# Changing a minibinder against TonB, step by step

The target is the energy transducer TonB from a Deltaproteobacteria bacterium, possibly a single domain of it: MATSPTGQASIGGTGGSTTGGAGEGGGGGGGGALGEARVAYGVNPLPPYPAAARRMGMEGVVLLGVIVAPDGRAREVRVVRSSGHAMLDEAAVSTVRAHWRFIPARRDGVPVESRADVPIRFRLTDDQG

The starting design is a minibinder of 74 residues: SDEEFKKLSREEKKEYIKREDRDFFYMLLKNRFEESGKLEEFYELDENGELEEYYDEFWKKLKSEYNYYIDNYR

Structure prediction before any mutation:
């Protein structure tokens, strides 16, 4: 029987306790300062742990920089700081791009493009004898 | 197993890992299509047996990491 250590990614982002963002940059993108979005609490799937990464004992934390659209979806996801392992980074990027939802910053009560920093931790728990 | 893996040639190790990570590549590709709003196209490719053509892209993207572990595994 294949005995895998339990591999787990966990969300390091903040839950949605703040409903507004600072309106420091222009809405709609560009290179200006963007307000801060927050990760939506309790609805975002964890990235899968790649099987080869688990077998090879890869662990780490990837820090993602996310540009959040006004509708709360990730418009752009970039690796700000690698976990040290491209496999883990790619699992995180792929999942956040496809599935994650955010609470966008607001300017005068209107959702605007904003940004979030999202740390995702990959950890193995090896209880195989 | 680890003992069987260690005995494989370098090329056999590559094929073993590609097979082992098929589920990972499946998820990466599915996420790519879902992000683009093209999930139905993904399922059509799956039904037609055409996903394998895309898996080489992921292998190439992660190639240095796979090669490092093949060359330095235990």
């Amino acid at each position: 029987m294949a005995t895998s250590p339990t591999g787990q990614a966990s969300i390091g982002g903040t839950g949605g306790s703040t409903t507004g963002g600072a309106g420091e940059g222009g809405g709609g993108g560009g290179g200006g300062a963007l307000g801060e979005a927050r990760v939506a609490y309790g609805v975002n799937p964890l990235p899968p742990y790649p099987a080869a990464a688990r077998r090879m004992g890869m662990e780490g934390v990837v820090l993602l920089g996310v540009i959040v659209a006004p509708d709360g979806r990730a418009r752009e996801v970039r690796v700000v700081r690698s976990s040290g392992h491209a496999m883990l980074d790619e699992a995180a990027v792929s999942t956040v791009r496809a599935h994650w939802r955010f609470i966008p910053a607001r300017r005068d009560g209107v959702p605007v493009e904003s940004r979030a920093d999202v740390p995702i931790r990959f950890r193995l728990t090896d209880d195989q004898g | 197993s680890d003992e069987e893996f260690k005995k494989l040639s370098r090329e056999e190790k590559k094929e073993y890992i590609k097979r082992e990570d098929r589920d990972f590549f499946y998820m990466l590709l599915k996420n790519r299509f879902e992000e683009s709003g093209k999930l139905e196209e993904f399922y059509e490719l799956d039904e037609n047996g055409e996903l394998e053509e895309y898996y080489d892209e992921f292998w190439k993207k992660l190639k240095s990491e796979y090669n490092y572990y093949i060359d330095n595994y235990r």

The site on TonB is largely helical. One side runs from P48 to M58, with small alanines, methionines and the charged R55. The other runs from H85 to H99, with nonpolar A86, M87 and A91 near polar E90 and S94. At the start, binder helix 2 spans both sides, helix 4 lies against target M56, M58 and the area around M87, and helix 1 touches target R55.

All structures and effects on binding here are computed from a model's assessment of the interface, and none is measured. Each step is compared with the parent, the best design up to that point.

1. F24→Y + E34→S scores below the parent and is dropped. In the parent, binder F24 rests against target P50 and A91, while binder E34 grazes target H99. The variant cannot be placed reliably on TonB. An added hydroxyl may suit that nonpolar patch poorly, but either change could be responsible.

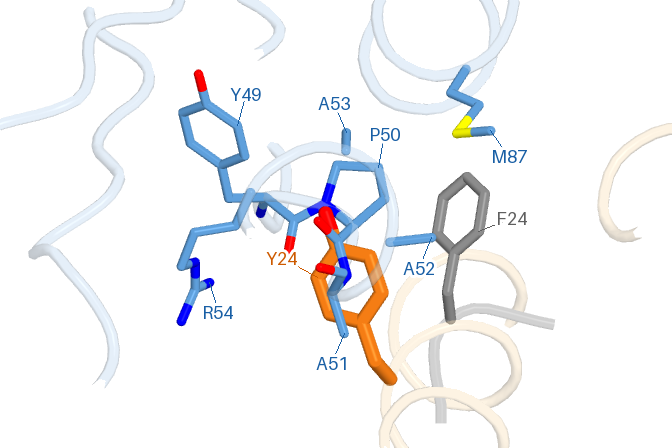
F24→Y overlaid on the parent's pose, with the old side chain gray, the new one orange, and target residues including P50, A51 and M87 blue. Each close-up shows one of several predicted models, with close polar atoms joined by dashes; the text counts only contacts that most of the models share.

2. I17→L is predicted to improve binding, and the variant becomes the parent. Binder I17 only brushes target A52 and M56, and leucine makes no lasting contact here. Elsewhere, binder D2 gains a salt bridge to target R55. Leucine generally suits a helix better than β-branched isoleucine does, so the benefit may be indirect, through the way helix 2 sits.

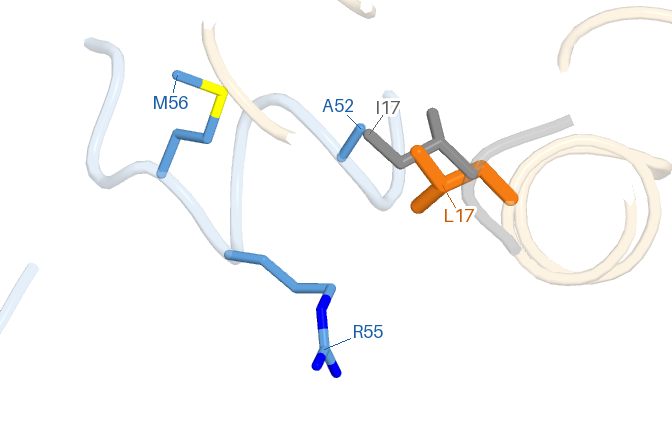
I17→L beside target A52, R55 and M56.

3. With E34→S alone, predicted binding is greatly reduced, so the parent stays. Binder E34 lies against target H99 in this parent, and the variant has no dependable placement. Serine may be too short to keep that contact, and it supports helices less well. This change could also account for the loss in step 1.

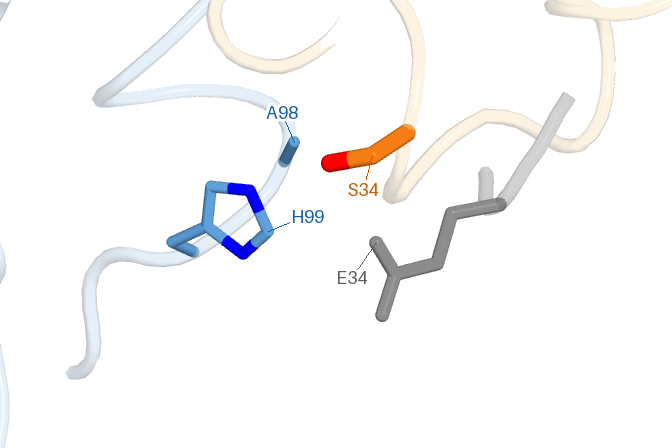
E34→S overlaid on the parent's pose, near target A98 and H99.

4. E20→D + L62→M is less likely to bind, by the model, and is set aside. The shorter acid at binder position 20 keeps the salt bridge to target R55. At binder position 62, methionine still touches target M87 but trades A86 for E90. Exchanging a nonpolar neighbour for a charged one may be the cost, though the changes are not separated.

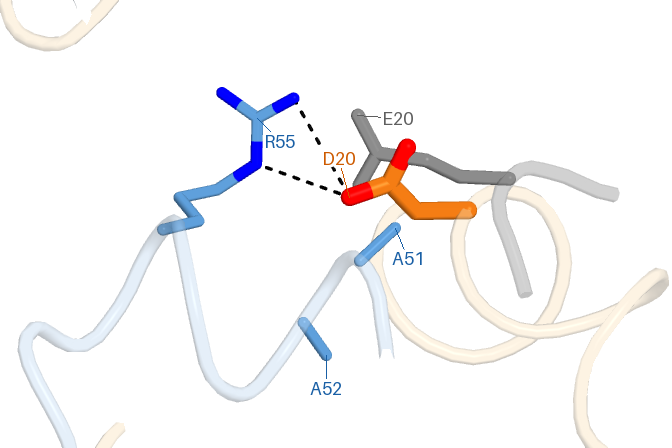
E20→D with target A51, A52 and R55.

5. Y66→L is predicted to impair binding and is not kept. The ring of binder Y66 leans on target M87, whereas the leucine variant's position on TonB is uncertain. Methionine pairs well with aromatic rings, and leucine may lack the reach or flat surface to substitute.

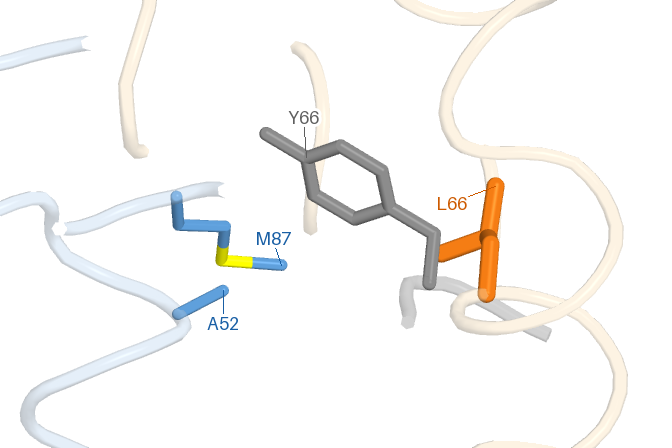
Y66→L overlaid on the parent's pose, near target A52 and M87.

6. D21→N + L62→Y + Y73→M scores far above the parent and replaces it. Binder N21 keeps a hydrogen bond to the backbone of target A52, though not A51. Binder Y62 covers target A86 and M87 with a larger side chain, and binder M73 has no stable contact where tyrosine skimmed target R55. Binder Y69 gains a hydrogen bond to the target R55 backbone, while binder E65 loses its hold on target H85 and the M87 backbone. Fuller packing and the new bond may explain the gain, but no single change can be credited.

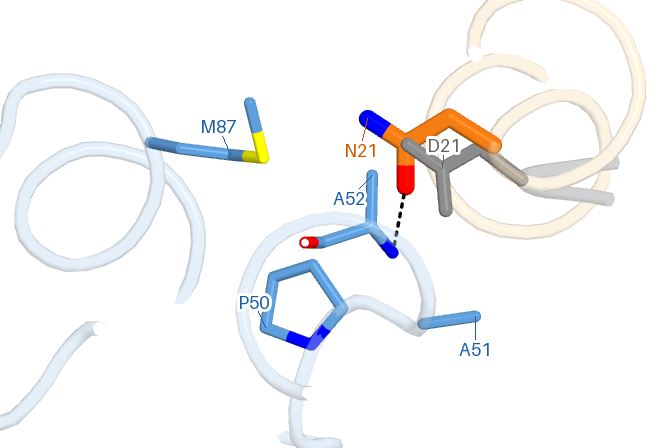
D21→N among target P50, A51, A52 and M87.

7. N21→D + N31→W + E35→R sharply reduces predicted binding and is discarded, with no reliable complex to inspect. In the parent, binder N31 hydrogen-bonds to target S94 and H99, and binder E35 lies along target R97 and A98. Tryptophan probably cannot reproduce those bonds, and arginine would bring like charges together. The return to aspartate beside target A52 may also contribute.

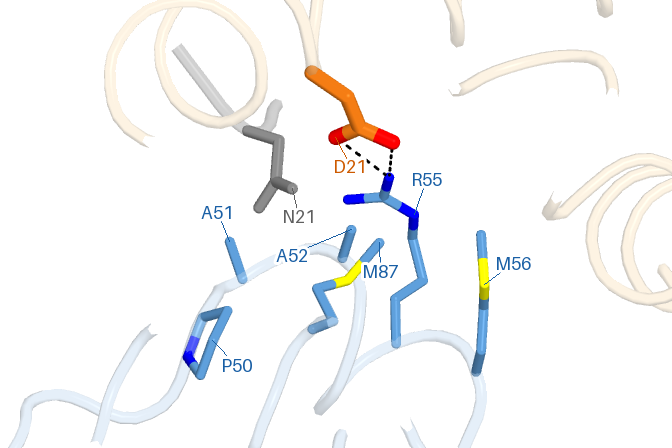
N21→D with nearby target residues including A51, A52 and R55.

8. L17→Y scores far below the parent, so leucine stays. Binder L17 is only just in contact with target A52 and R55, and the model finds no convincing arrangement for the variant. Since isoleucine and leucine both fit here, the bulkier ring may crowd the interface or the binder's own fold.

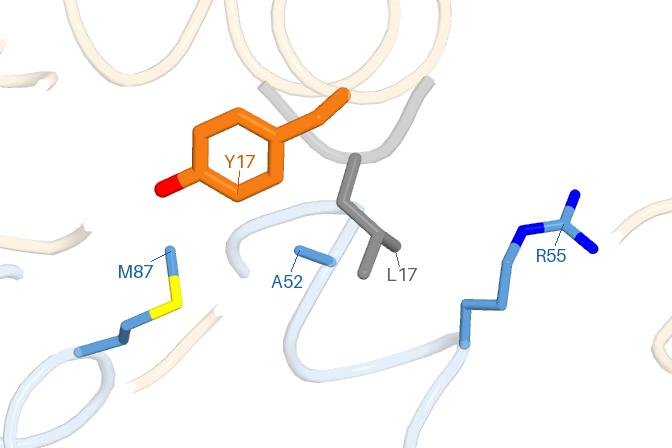
L17→Y near target A52, R55 and M87.

9. M27→N + L28→W is much less likely to bind, by the model, and is dropped. Binder M27 meets target P48 in the parent, and binder L28 meets target E90. The variant's contacts cannot be read with confidence. Asparagine offers the proline less nonpolar surface and tryptophan may be too large, so either could cause the loss.

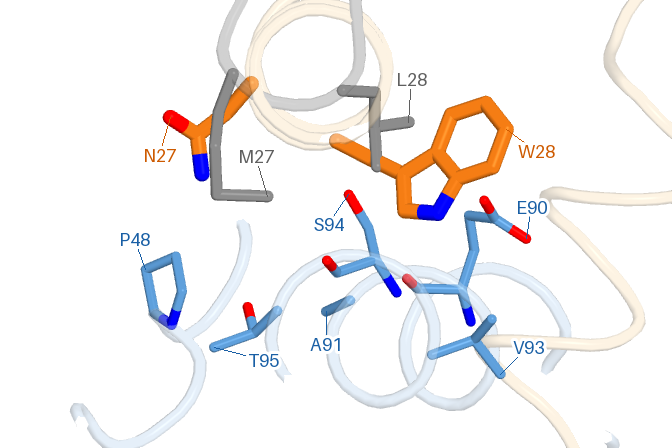
M27→N + L28→W overlaid on the parent's pose, with target residues including P48, E90 and S94.

10. F5→H + E20→W + N21→I is predicted to impair binding severely, and the parent stands. Binder F5 and E20 both touch target R55 in the parent, with E20 forming a salt bridge. Tryptophan removes that charge, and isoleucine has no side-chain group to bond with the target A52 backbone. These combined losses plausibly explain why no clear binding arrangement emerges.

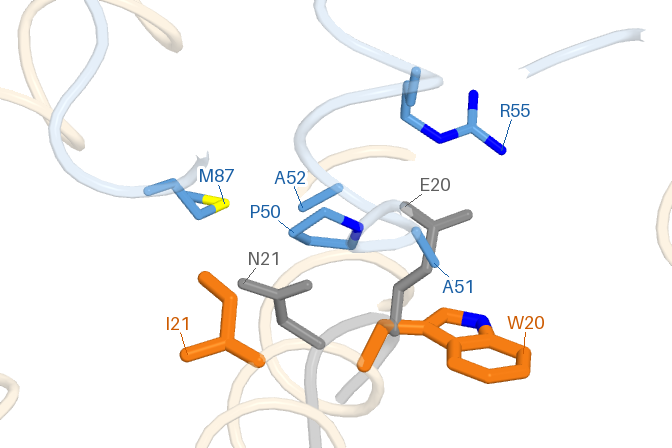
E20→W + N21→I overlaid on the parent's pose, with target residues including A51, A52 and R55.

11. With M27→F + E47→K, predicted binding is greatly improved, and both changes carry forward. Binder F27 keeps the contact with target P48 and also reaches T95 and H99, linking the two sides of the site. A rigid aromatic face suits proline and histidine rings. Binder position 47, in helix 3, has no regular contact before or after, so F27 is the likelier cause, although it is not tested alone.

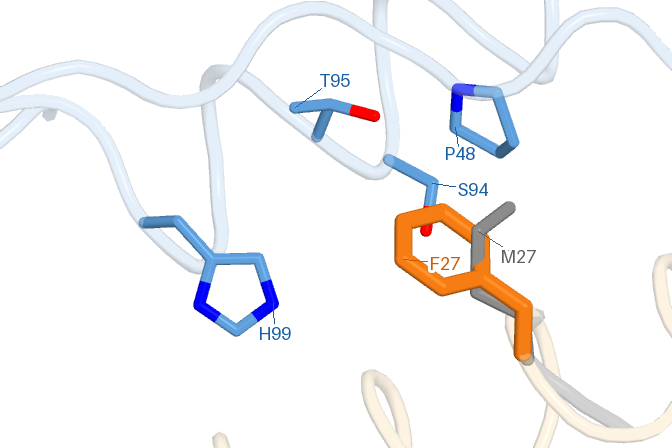
M27→F among target P48, S94, T95 and H99.

12. K14→L + K60→E + Y66→F scores below the new parent and is not adopted. Binder positions 14 and 60 make no persistent target contact. Binder F66 adds target A52 and M87 to the existing M56 contact, but binder L17 leaves target R55 and binder N21 loses the bond it makes in this parent to the target A51 backbone. Wider packing at one position may come at the expense of others.

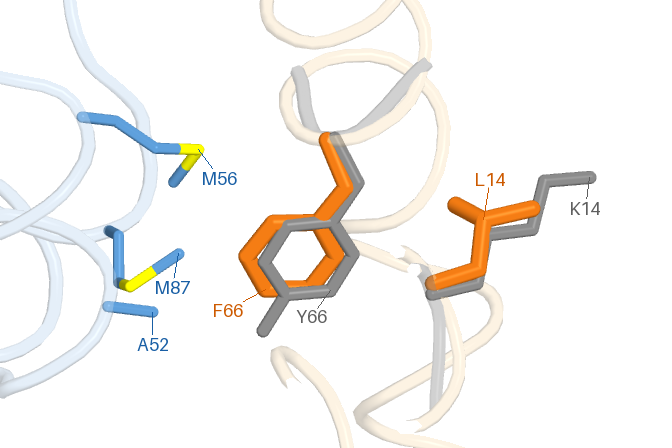
Y66→F + K14→L, shown with target A52, M56 and M87.

13. Y69→M causes a large fall in predicted binding and is rejected. Binder Y69 touches target M56 and hydrogen-bonds to the R55 backbone. Methionine contacts target M56 and M58, and binder M73 joins it at M56, but the bond is gone. Binder N21 also loses its bonds to target A51 and A52, and binder L17 parts from target R55. The tyrosine therefore seems to help align this whole side of the interface.

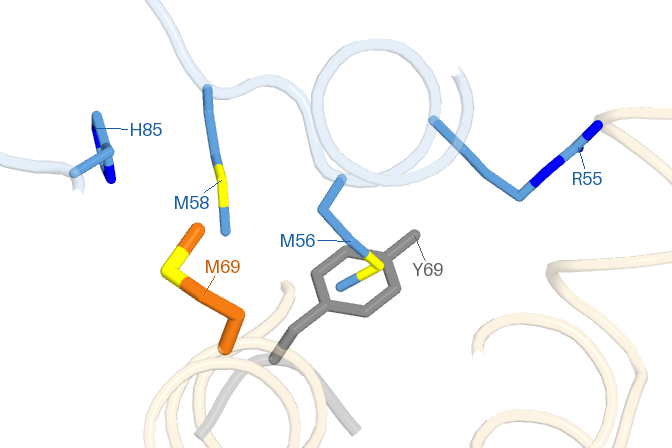
Y69→M beside target R55, M56, M58 and H85.

14. F58→W scores far below the parent, which is retained. Neither ring at binder position 58 makes a sustained target contact. Binder Y62 gains a hydrogen bond to target E90, yet binder L17, N21 and F27 lose their links to target R55, A51 and T95, respectively. The larger ring may disturb packing between the binder's helices and so shift helix 2.

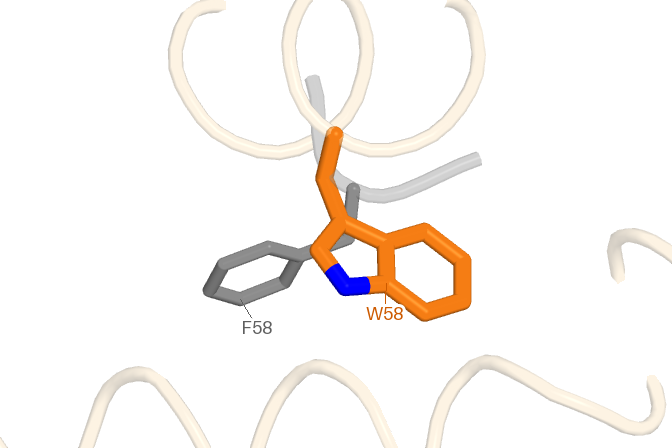
F58→W, with no target residue close enough to be drawn.

15. By the model, E40→K + F58→W + Y69→M is far less likely to bind, and it is dropped. Binder positions 40 and 58 stay off the interface, while binder M69 again gives up the bond to the target R55 backbone. Binder F5 and M73 gain contact with target M56, but binder N21 loses target A51 and binder F27 loses target T95. Two of these changes are harmful alone, and the combination does not rescue them.

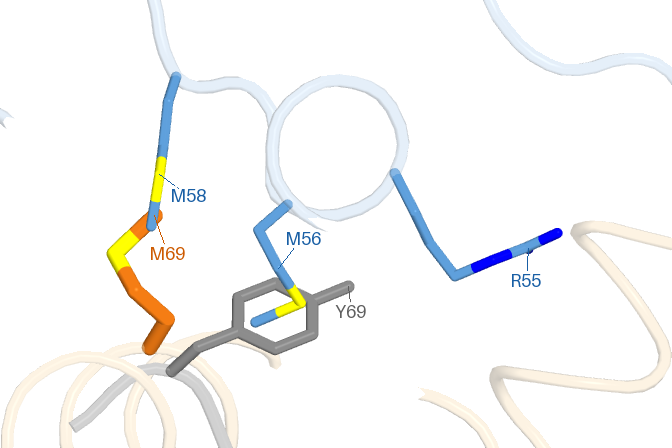
Y69→M with target R55, M56 and M58.

16. Predicted binding is much reduced by E53→K + Y66→F, so neither is kept. Binder F66 again touches target A52, M56 and M87, and target R55 gains packing from binder Y69 while losing it from L17. Binder position 53 has no consistent target partner. The contacts do not explain the size of the loss, though the charge reversal might affect the binder itself.

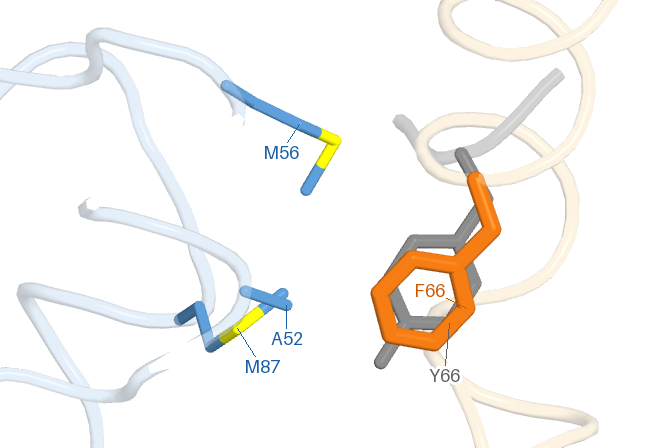
Y66→F next to target A52, M56 and M87.

17. Y16→V + L29→M + Y66→F is predicted to impair binding and is set aside. Binder Y16 lies against target R55 and hydrogen-bonds to it, whereas valine hardly reaches it. Binder position 29 remains out of contact, and F66 spreads as before. Binder E20, Y62 and E65 gain contacts, but binder L17 and E20 stop packing against target R55, and binder N21 loses target A51. A less enclosed arginine may be part of the cost.

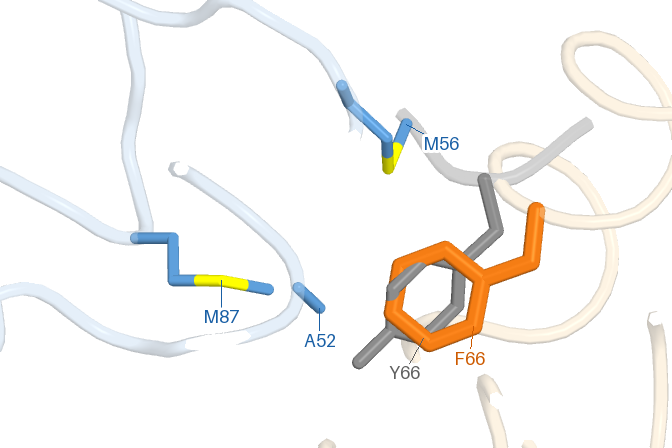
Y66→F and target residues A52, M56 and M87.

18. E20→D + E35→Y scores far below the parent and is not carried forward. Binder D20 keeps the salt bridge to target R55 but loses glutamate's packing against A51 and R55, and binder L17 also leaves the arginine. Binder Y35 stays on target R97, leaves A98 and bonds to the backbone of target A74 and R75. Those new bonds apparently do not compensate, though either change may be at fault.

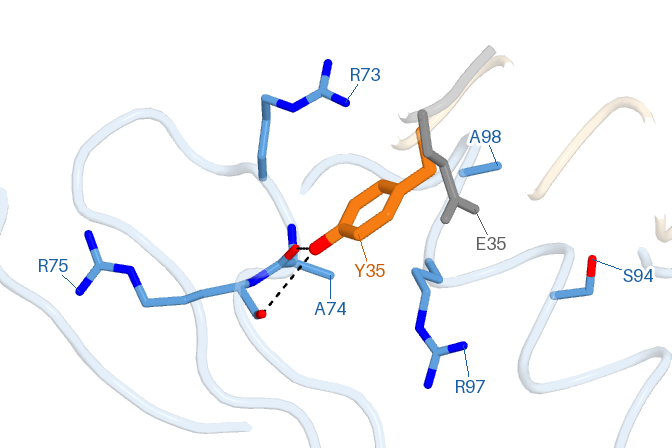
E35→Y with target residues including A74, R75, R97 and A98.

The best design overall comes from step 11: SDEEFKKLSREEKKEYLKRENRDFFYFLLKNRFEESGKLEEFYELDKNGELEEYYDEFWKKYKSEYNYYIDNMR

It carries I17→L + D21→N + M27→F + E47→K + L62→Y + Y73→M, scores far above the starting design, and has a confidently predicted interface.

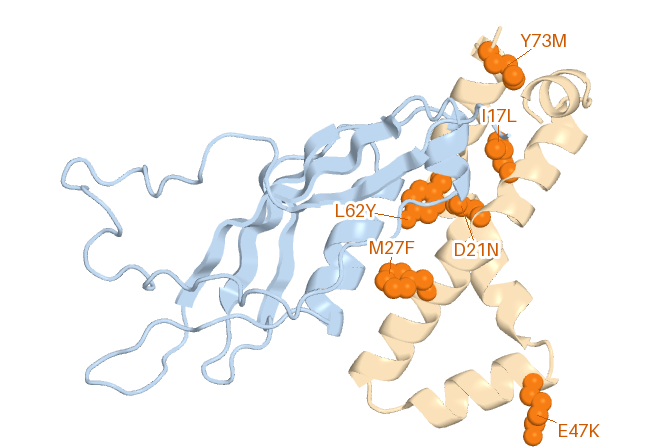
The final complex, with the target pale blue, the binder pale orange and side chains that differ from the start as orange spheres.

The predictions favor a binder that surrounds target R55, with acids at binder positions 2 and 20 and packing from F5, Y16 and L17. Glutamate seems preferable at position 20, although aspartate is only tried alongside other changes. They also favor hydrogen bonds to the target backbone, from binder N21 to target A51 and A52, from binder E65 to target A86 and, most clearly, from binder Y69 to target R55.

On the nonpolar patches, the favored design uses aromatic rings: binder F24 on target P50, M87 and A91, binder F27 between target P48, T95 and H99, binder Y62 on target A86 and M87, and binder Y66 on target M56. Along target E90 to H99, it keeps leucine at binder position 28, a small amide at 31, and glutamates at 34 and 35.

Single changes argue against tyrosine at binder position 17, serine at 34, tryptophan at 58, leucine at 66 and methionine at 69. Phenylalanine at 66 also loses in every combination tried. Overall, the predictions favor keeping the packing around target R55 and the nearby backbone bonds over adding contacts that disturb them.